A glutamate sat on a beta strand of the Mth938-like domain-containing protein from Legionellaceae, a negative charge beside a largely nonpolar stretch of helix. This surface was the target for a nanobody. All structures and outcomes here were computed, with each edit judged from a predicted interface rather than measured.

Target sequence: MEIQLESTEPHTIRSYSDQSVLVSDKTLYHSCIISRQSIQTTWPIHTIEELTVDHLAALLQDKPDVIILGHTGKPTLLPHIASELSKQKIGIECMPLGAACRTFNVLLSEHRAVVLGIILAG

Starting nanobody: QVQLQESGGGLVQAGGSLRLSCVASGRVSSNMSYVWFRQAPGKERKFVAAIFSSGTLYAESVKGRFTISRDNAKNTVHLQMNSLKPEDTAVYYCHSLDYDTGEDYWGKGTQVTVSS

The predicted pose of the binder on its target:
């Protein structure tokens, strides 16, 4: 699915599928973390249910105000993780992959401190 | 299926206020977020404000002047717009996202015109 680009930011998500995302002219087939500052291509999880407090360090590396998590699985709540991040005044929003990519692009274009975590089964 | 209906737009002088409403109807779930966008003539649609489960976010151009809020009992989202400027002139669109399905929905928009 190609995304209509509203931003010239280099890390704007260009397209996505259930198995991949296109960013910075690279197609990524594994779970990854994207921010204005970086693209982390090795994130060792494959389902949203695997996410634990230990996985948060990678999401927090670029000091976000809000984390957007995109995944292809069932709707999932992360109350323990959301509670831990709230103590640091950091929001987290879990949503389907396509919605996450589109939401990230919008927030990136407004110069927000946003981090996108993409969770792929591959 | 969700339908969104915006209201509250109109003509107002600079410095004035308007309150926009977006009423969601149909199969509205409890796991929804809402975003206000606006589109000025000949321009791309731009983010204004969002209300997420974790809080609210604002475009820098409206921060301090606009307030987004929601009334879950009425499935209604509001945008309180204070200290309006001519550059706020646009069609304002309500957008919703269902976190369970990934479906997003758009209203038809409401015109806001701010005269100098």
């Amino acid at each position: 699915m190609e995304i209509q680009l509203e931003s010239t930011e280099p890390h704007t998500i260009r397209s996505y599928s259930d198995q991949s995302v296109l960013v910075s002219d690279k197609t990524l087939y594994h779970s990854c973390i994207i921010s204005r500052q970086s693209i982390q291509t090795t994130w060792p999880i494959h389902t949203i249910e695997e996410l634990t407090v230990d996985h948060l360090a990678a999401l927090l590396q670029d000091k976000p105000d809000v984390i957007i998590l995109g995944h292809t699985g069932k709707p999932t709540l992360l109350p323990h993780i959301a509670s831990e991040l709230s103590k640091q005044k950091i929001g987290i929003e879990c949503m389907p992959l396509g919605a996450a990519c589109r939401t990230f692009n919008v927030l990136l274009s407004e110069h927000r401190a946003v981090v996108l975590g993409i969770i792929l089964a591959g | 299926q969700v339908q969104l209906q915006e209201s509250g737009g109109g003509l107002v002088q600079a410095g004035g206020s308007l309150r926009l409403s977006c009423v969601a109807s149909g199969r509205v779930s409890s796991n929804m977020s809402y975003v206000w966008f606006r589109q000025a003539p000949g321009k791309e649609r731009k983010f204004v404000a969002a209300i997420f489960s974790s809080g609210t976010l604002y475009a820098e151009s409206v921060k301090g002047r606009f307030t987004i809020s929601r009334d879950n009992a009425k499935n209604t989202v509001h945008l309180q717009m204070n200290s309006l400027k001519p550059e706020d002139t646009a069609v304002y669109y309500c957008h919703s996202l269902d976190y369970d399905t990934g479906e997003d929905y758009w209203g038809k928009g409401t015109q806001v015109t701010v005269s100098s």

Numbering runs sequentially along each chain and follows no antibody scheme. In the starting model, the binder's S53, S54 and Y99 hydrogen-bonded to that glutamate, target E93. Binder F37, F47, F52 and L57 covered the helical patch around target V106 and L107, and binder D104 formed a salt bridge with target R102.

## Step 1: S54V, L97A, G102K, D104L

Together, S54V, L97A, G102K and D104L greatly weakened the predicted interaction, leaving no reliable pose. Valine lacked the hydroxyl that S54 offered target E93, alanine shortened the reach toward target M95 and A99, and leucine could not form the salt bridge. Lysine also introduced a positive charge near target R102. No single edit could be blamed, and the starting sequence remained the working design.

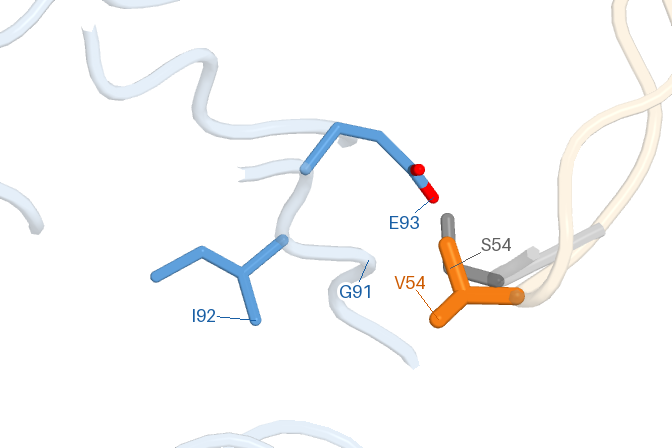
S54V beside target G91, I92 and E93, with the variant laid onto the earlier pose, the old side chain gray, the new one orange and the target blue. Here and below, any dashes link polar atoms that lie close in one sampled model; the text counts only contacts that most of the models share.

## Step 2: S54N

For the S54N variant, modelled binding was far weaker than that of the working design, and the nanobody could not be placed with confidence. The CDR2 serine had touched target G91 and bonded to E93 through both backbone and side chain. Asparagine can also donate hydrogen bonds, but its longer amide probably could not reproduce that geometry.

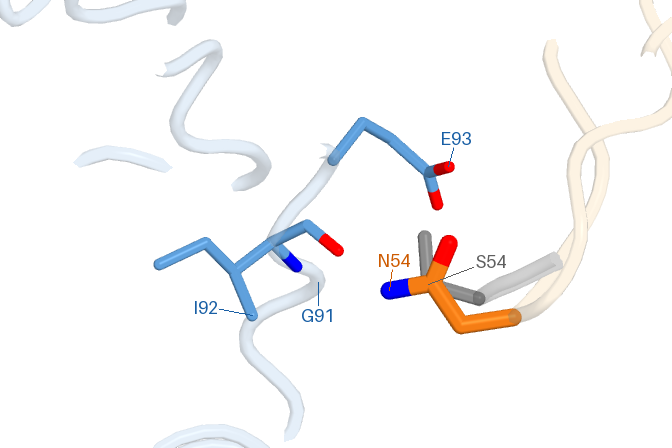
S54N laid onto the earlier pose, near target G91, I92 and E93.

## Step 3: S53G, Y99F

S53G with Y99F made predicted binding much weaker, with no dependable pose. Each edit removed a hydroxyl that had bonded to target E93, one in CDR2 and one in CDR3, and glycine may also have loosened its loop. Their effects could not be separated.

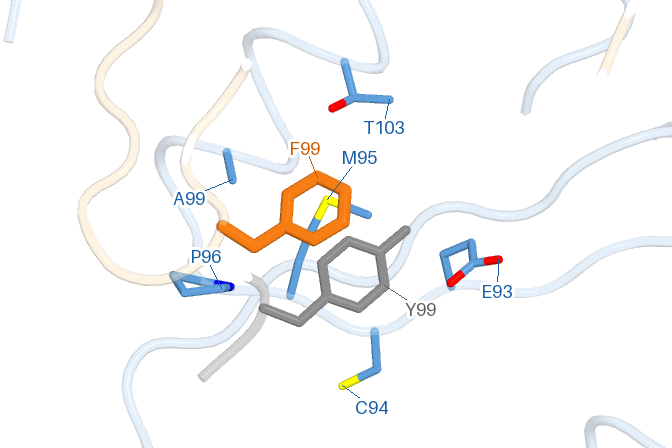
Y99F beside target E93, M95 and P96.

## Step 4: F52W

F52W sharply weakened the computed interaction, and the pose became uncertain. The CDR2 phenylalanine had nestled against target E93, T103 and L107. Tryptophan kept the aromatic character, so its larger ring system was the likely difficulty.

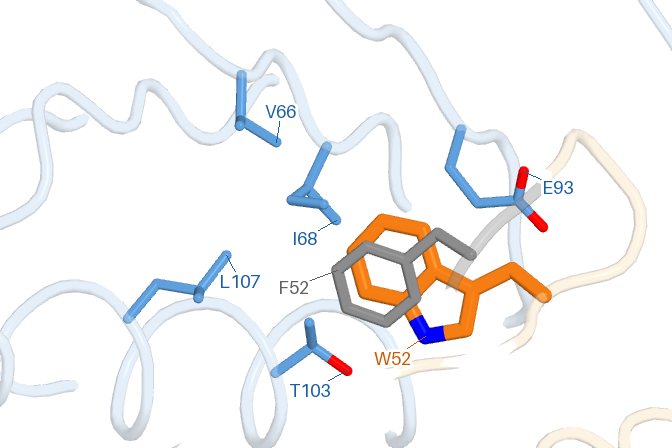
F52W among target V66, I68, E93, T103 and L107.

## Step 5: F52W, S54G, D100I, T101E

The variant carrying F52W, S54G, D100I and T101E was predicted to bind far more weakly and had no settled pose. It repeated the bulky tryptophan and removed the S54 hydroxyl. In CDR3, D100 had rested against target P75 and T101 had only grazed P96; changing them did not rescue the design.

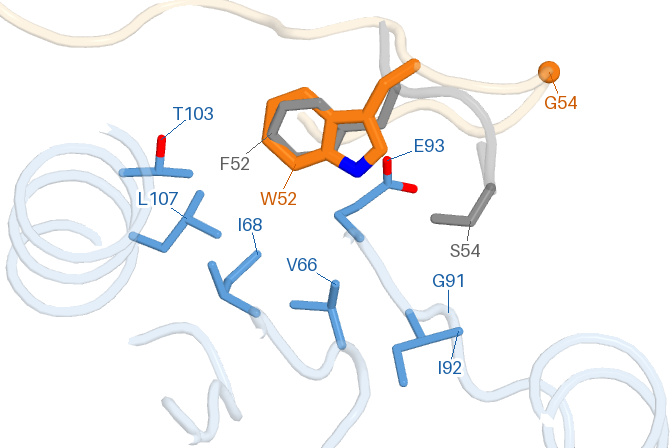
F52W and S54G laid onto the earlier pose, near target E93, T103 and L107.

## Step 6: S54A

S54A made modelled binding much weaker and left the placement unresolved. Alanine is serine without its hydroxyl, so crowding was unlikely. The result suggested that a small residue here needed its side-chain hydrogen bond to target E93.

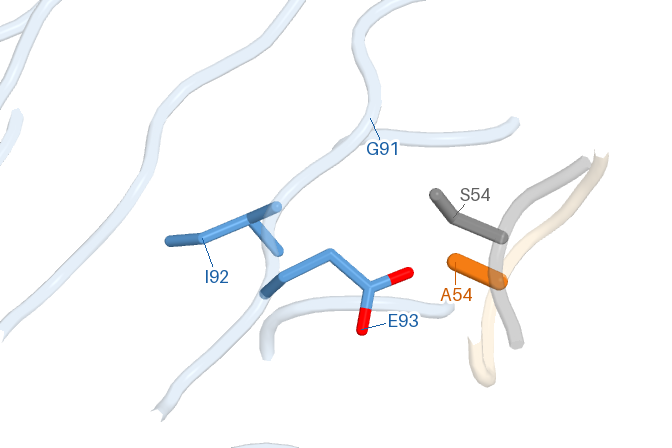
S54A beside target G91, I92 and E93.

## Step 7: N31L

N31L strengthened the predicted interaction and entered the working design. Neither asparagine nor leucine at this CDR1 position touched the target consistently, so the contacts did not explain the gain.

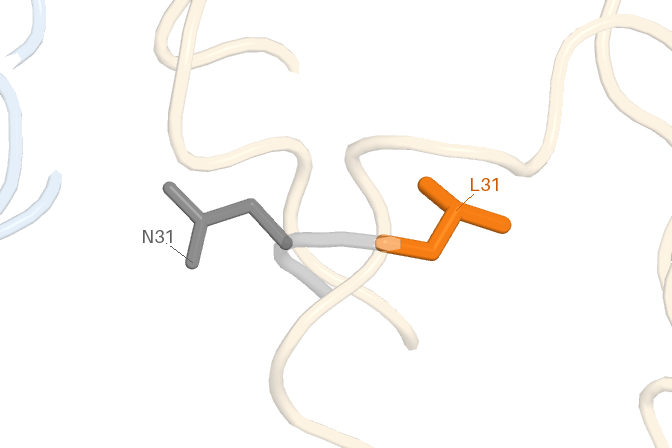
N31L, with the old binder laid onto the new pose and no target residue close enough to be drawn.

## Step 8: S53L

With S53L, computed binding was stronger than that of the working design, and the edit was kept. Leucine gave up the side-chain hydrogen bond to target E93 but retained the backbone one. The hydroxyl at 53 therefore seemed dispensable, though no new contact accounted for the improvement.

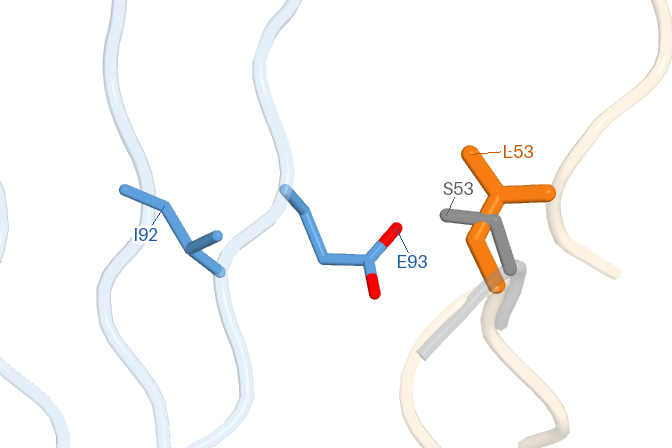
S53L beside target I92 and E93.

## Step 9: S54Y, L57I, D100T, G102D

S54Y, L57I, D100T and G102D made predicted binding stronger, and all were carried forward. Y54 kept its backbone bond to target E93, laid its ring against L78, P79 and A82, and hydrogen-bonded to the backbone of L78. That reach plausibly compensated for the lost serine hydroxyl, as the smaller replacements could not. I57 added target V66 to its contact with L107, while T100 only brushed P75.

In CDR3, G102 had by then offered a backbone bond to target R102. D102 instead formed a salt bridge with it, touched P96 and G98, and bonded to the backbone of G98 and A99. A carboxylate suits such a spot, since the first turn of a helix exposes backbone NH groups.

Elsewhere, binder G55 gained a backbone bond to target E93, while Y99 lost its hydrogen bond there and met P96. Binder F52 traded L107 for M95, which binder L97 no longer touched. The credit belonged to the edits as a group.

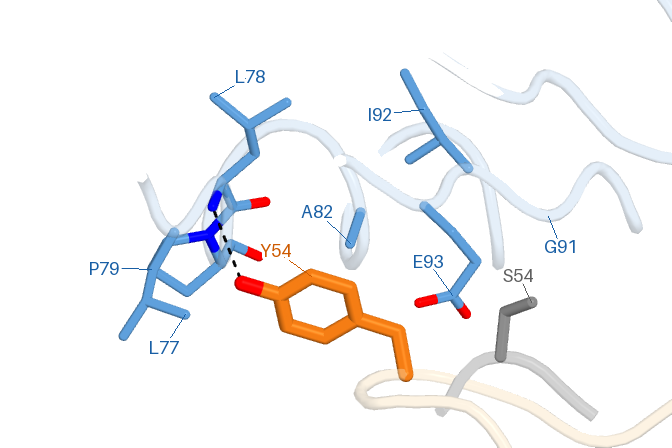
S54Y beside target L78, P79, A82 and E93.

## Step 10: L97Q, D104Y

The pair L97Q and D104Y strengthened the modelled interaction and joined the working design. Glutamine preserved leucine's contact with target A99 and added hydrogen bonds to R102 and T103. Binder D104 had drifted to the fringe of target R102, whereas tyrosine lay against it, as aromatic rings often do with arginine. Either edit, or both, could have supplied the gain.

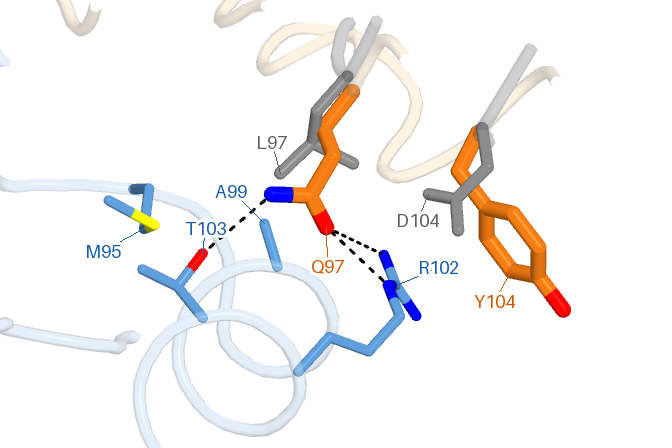
L97Q and D104Y near target A99, R102 and T103.

## Step 11: Y54S, Y104D

Reverting with Y54S and Y104D gave far weaker predicted binding than the working design, and no trustworthy pose. Serine could not span the distance to target L78, P79 and A82, and aspartate removed the ring beside R102. Both residues had served earlier, suggesting that the remodelled interface now depended on at least one tyrosine.

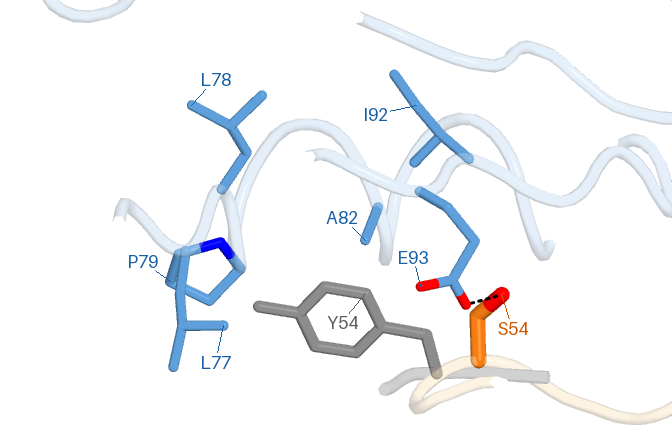
Y54S near target L78, P79, A82 and E93.

## Step 12: Y104H

Y104H made computed binding much weaker, with no convincing placement. Histidine's smaller, more polar ring was probably a poorer partner for target R102. Although aspartate had been tolerated earlier, this lone edit suggested that the tyrosine mattered in the current setting.

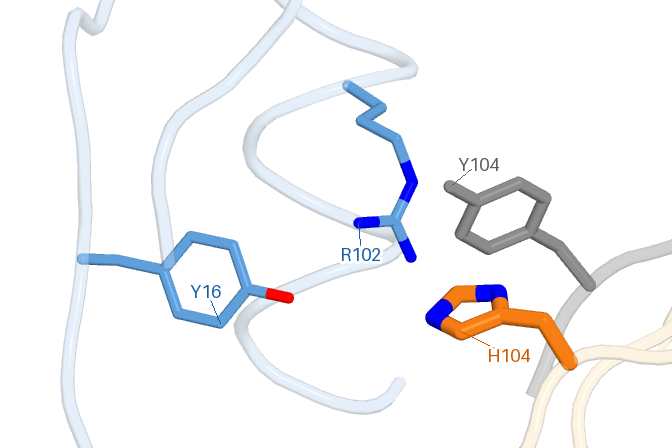
Y104H beside target Y16 and R102.

## Step 13: Q97W

Q97W greatly weakened the predicted interaction, although a pose persisted. Tryptophan touched target M95 and A99 but lost glutamine's hydrogen bonds to R102 and T103. Binder D102 lost its contact with P96 and its bond to the G98 backbone, and L31 lost a contact it had acquired with P75. Binder Y99 reached C94, while E44 came near the like-charged target E6. Since leucine had been workable at 97, bulk probably added to the cost of the missing bonds.

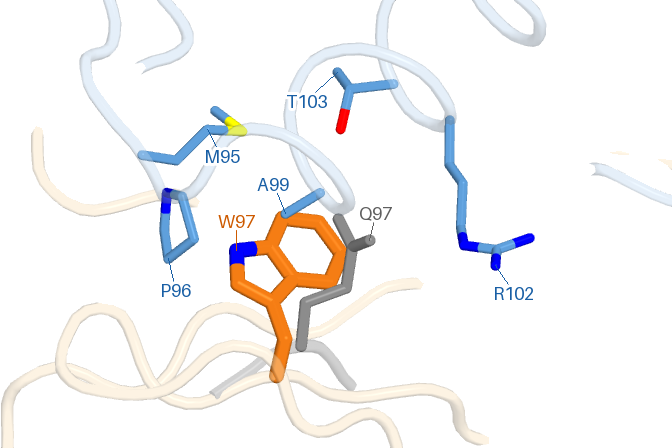
Q97W among target M95, A99, R102 and T103.

## Step 14: F52I, Y54L, I57L, T100D

For the variant with F52I, Y54L, I57L and T100D, modelled binding was far weaker and the pose indeterminate. Isoleucine removed the ring lying against target E93, M95 and T103, and leucine at 54 could not make the side-chain bond to the L78 backbone. The other edits restored starting residues near V66 and P75. The lost rings were plausible causes, but neither was isolated.

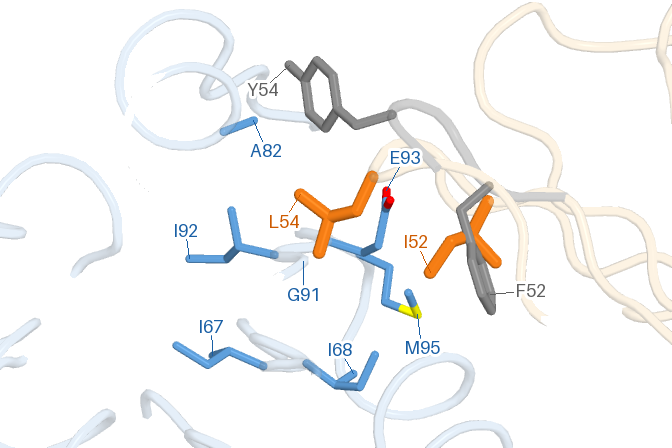
Y54L and F52I laid onto the earlier pose, near target A82, E93 and M95.

## Step 15: Y99M

Y99M made predicted binding weaker. Methionine still touched target M95 but missed P96, where a flat ring probably fitted better. Binder D102 again lost P96 and its G98 bond, and L31 lost P75. New contacts from binder F47 to target L107 and from D102 to target Y16 did not make up the difference.

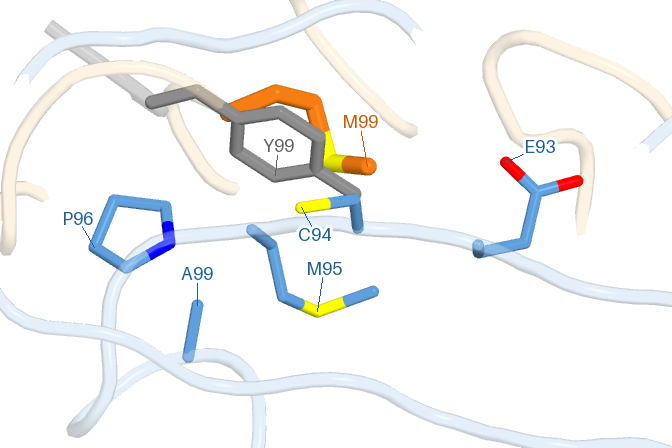
Y99M beside target E93, M95 and P96.

## Step 16: A59Y, Q97T, Y99V, T100I

A59Y, Q97T, Y99V and T100I together weakened the computed interaction severely, and no credible pose emerged. The shorter residues at 97 and 99 probably fell short of target R102, T103 and P96. Tyrosine added bulk where binder A59 had skimmed target E110, and isoleucine changed the contact with P75. Their individual shares remained unknown.

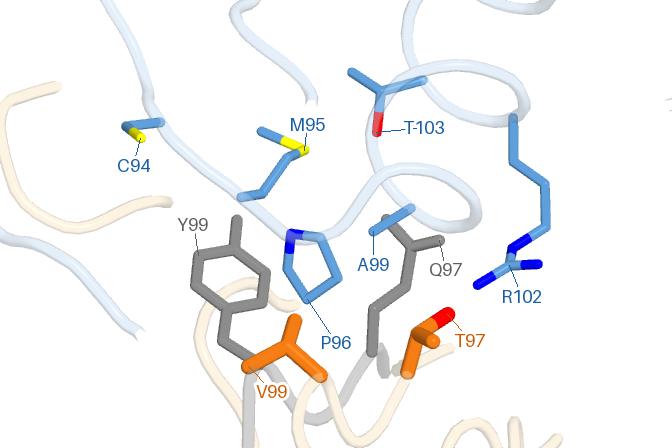
Y99V and Q97T laid onto the earlier pose, near target M95, P96, R102 and T103.

## Step 17: L31N, L53R, Y54S, D102G

With L31N, L53R, Y54S and D102G, predicted binding fell far below that of the working design, and the pose was lost. The reversions removed the side chains that met target P75, the L78 patch and the helix start at G98. Arginine at 53 might have paired with target E93, but any benefit was hidden among those losses.

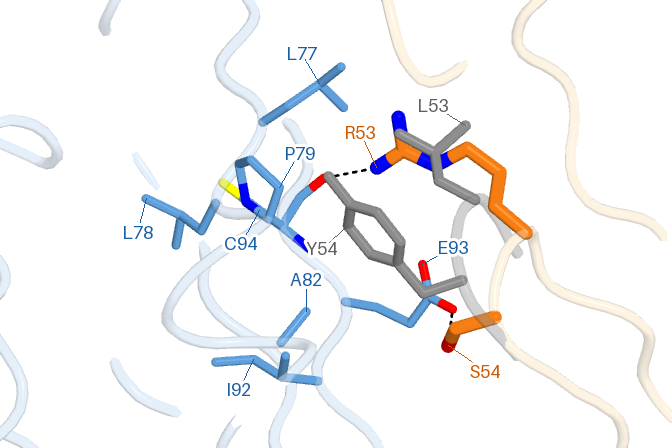
Y54S and L53R near target L78, P79, A82 and E93.

## What the target favored

The best design was the one from step 10, carrying N31L, S53L, S54Y, L57I, L97Q, D100T, G102D and D104Y. Its modelled interface was confident, and its predicted binding was far stronger than at the start.

Final nanobody: QVQLQESGGGLVQAGGSLRLSCVASGRVSSLMSYVWFRQAPGKERKFVAAIFLYGTIYAESVKGRFTISRDNAKNTVHLQMNSLKPEDTAVYYCHSQDYTTDEYYWGKGTQVTVSS

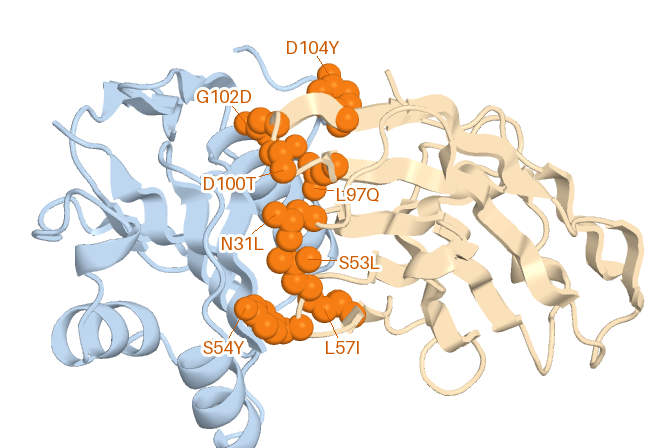
The whole final complex, with the target pale blue, the binder pale orange and side chains that differ from the start as orange spheres.

The predictions favored a CDR2 that held target E93 through backbone bonds from positions 53 to 55, with leucine at 53 and a tyrosine at 54 reaching L78, P79 and A82. Phenylalanine at 52, isoleucine at 57 and the framework's F37 and F47 supplied nonpolar cover around target M95, V66, V106 and L107. Leucine was preferred at 31, eventually beside target P75.

In CDR3, the favored combination surrounded target R102 with a hydrogen-bonding glutamine at 97, an aspartate at 102 and a tyrosine at 104, while Y99 covered M95 and P96. Several of these arrived together, so their separate worth stayed uncertain. The predictions argued against tryptophan at 52 or 97, alanine or asparagine at 54, methionine at 99 and histidine at 104.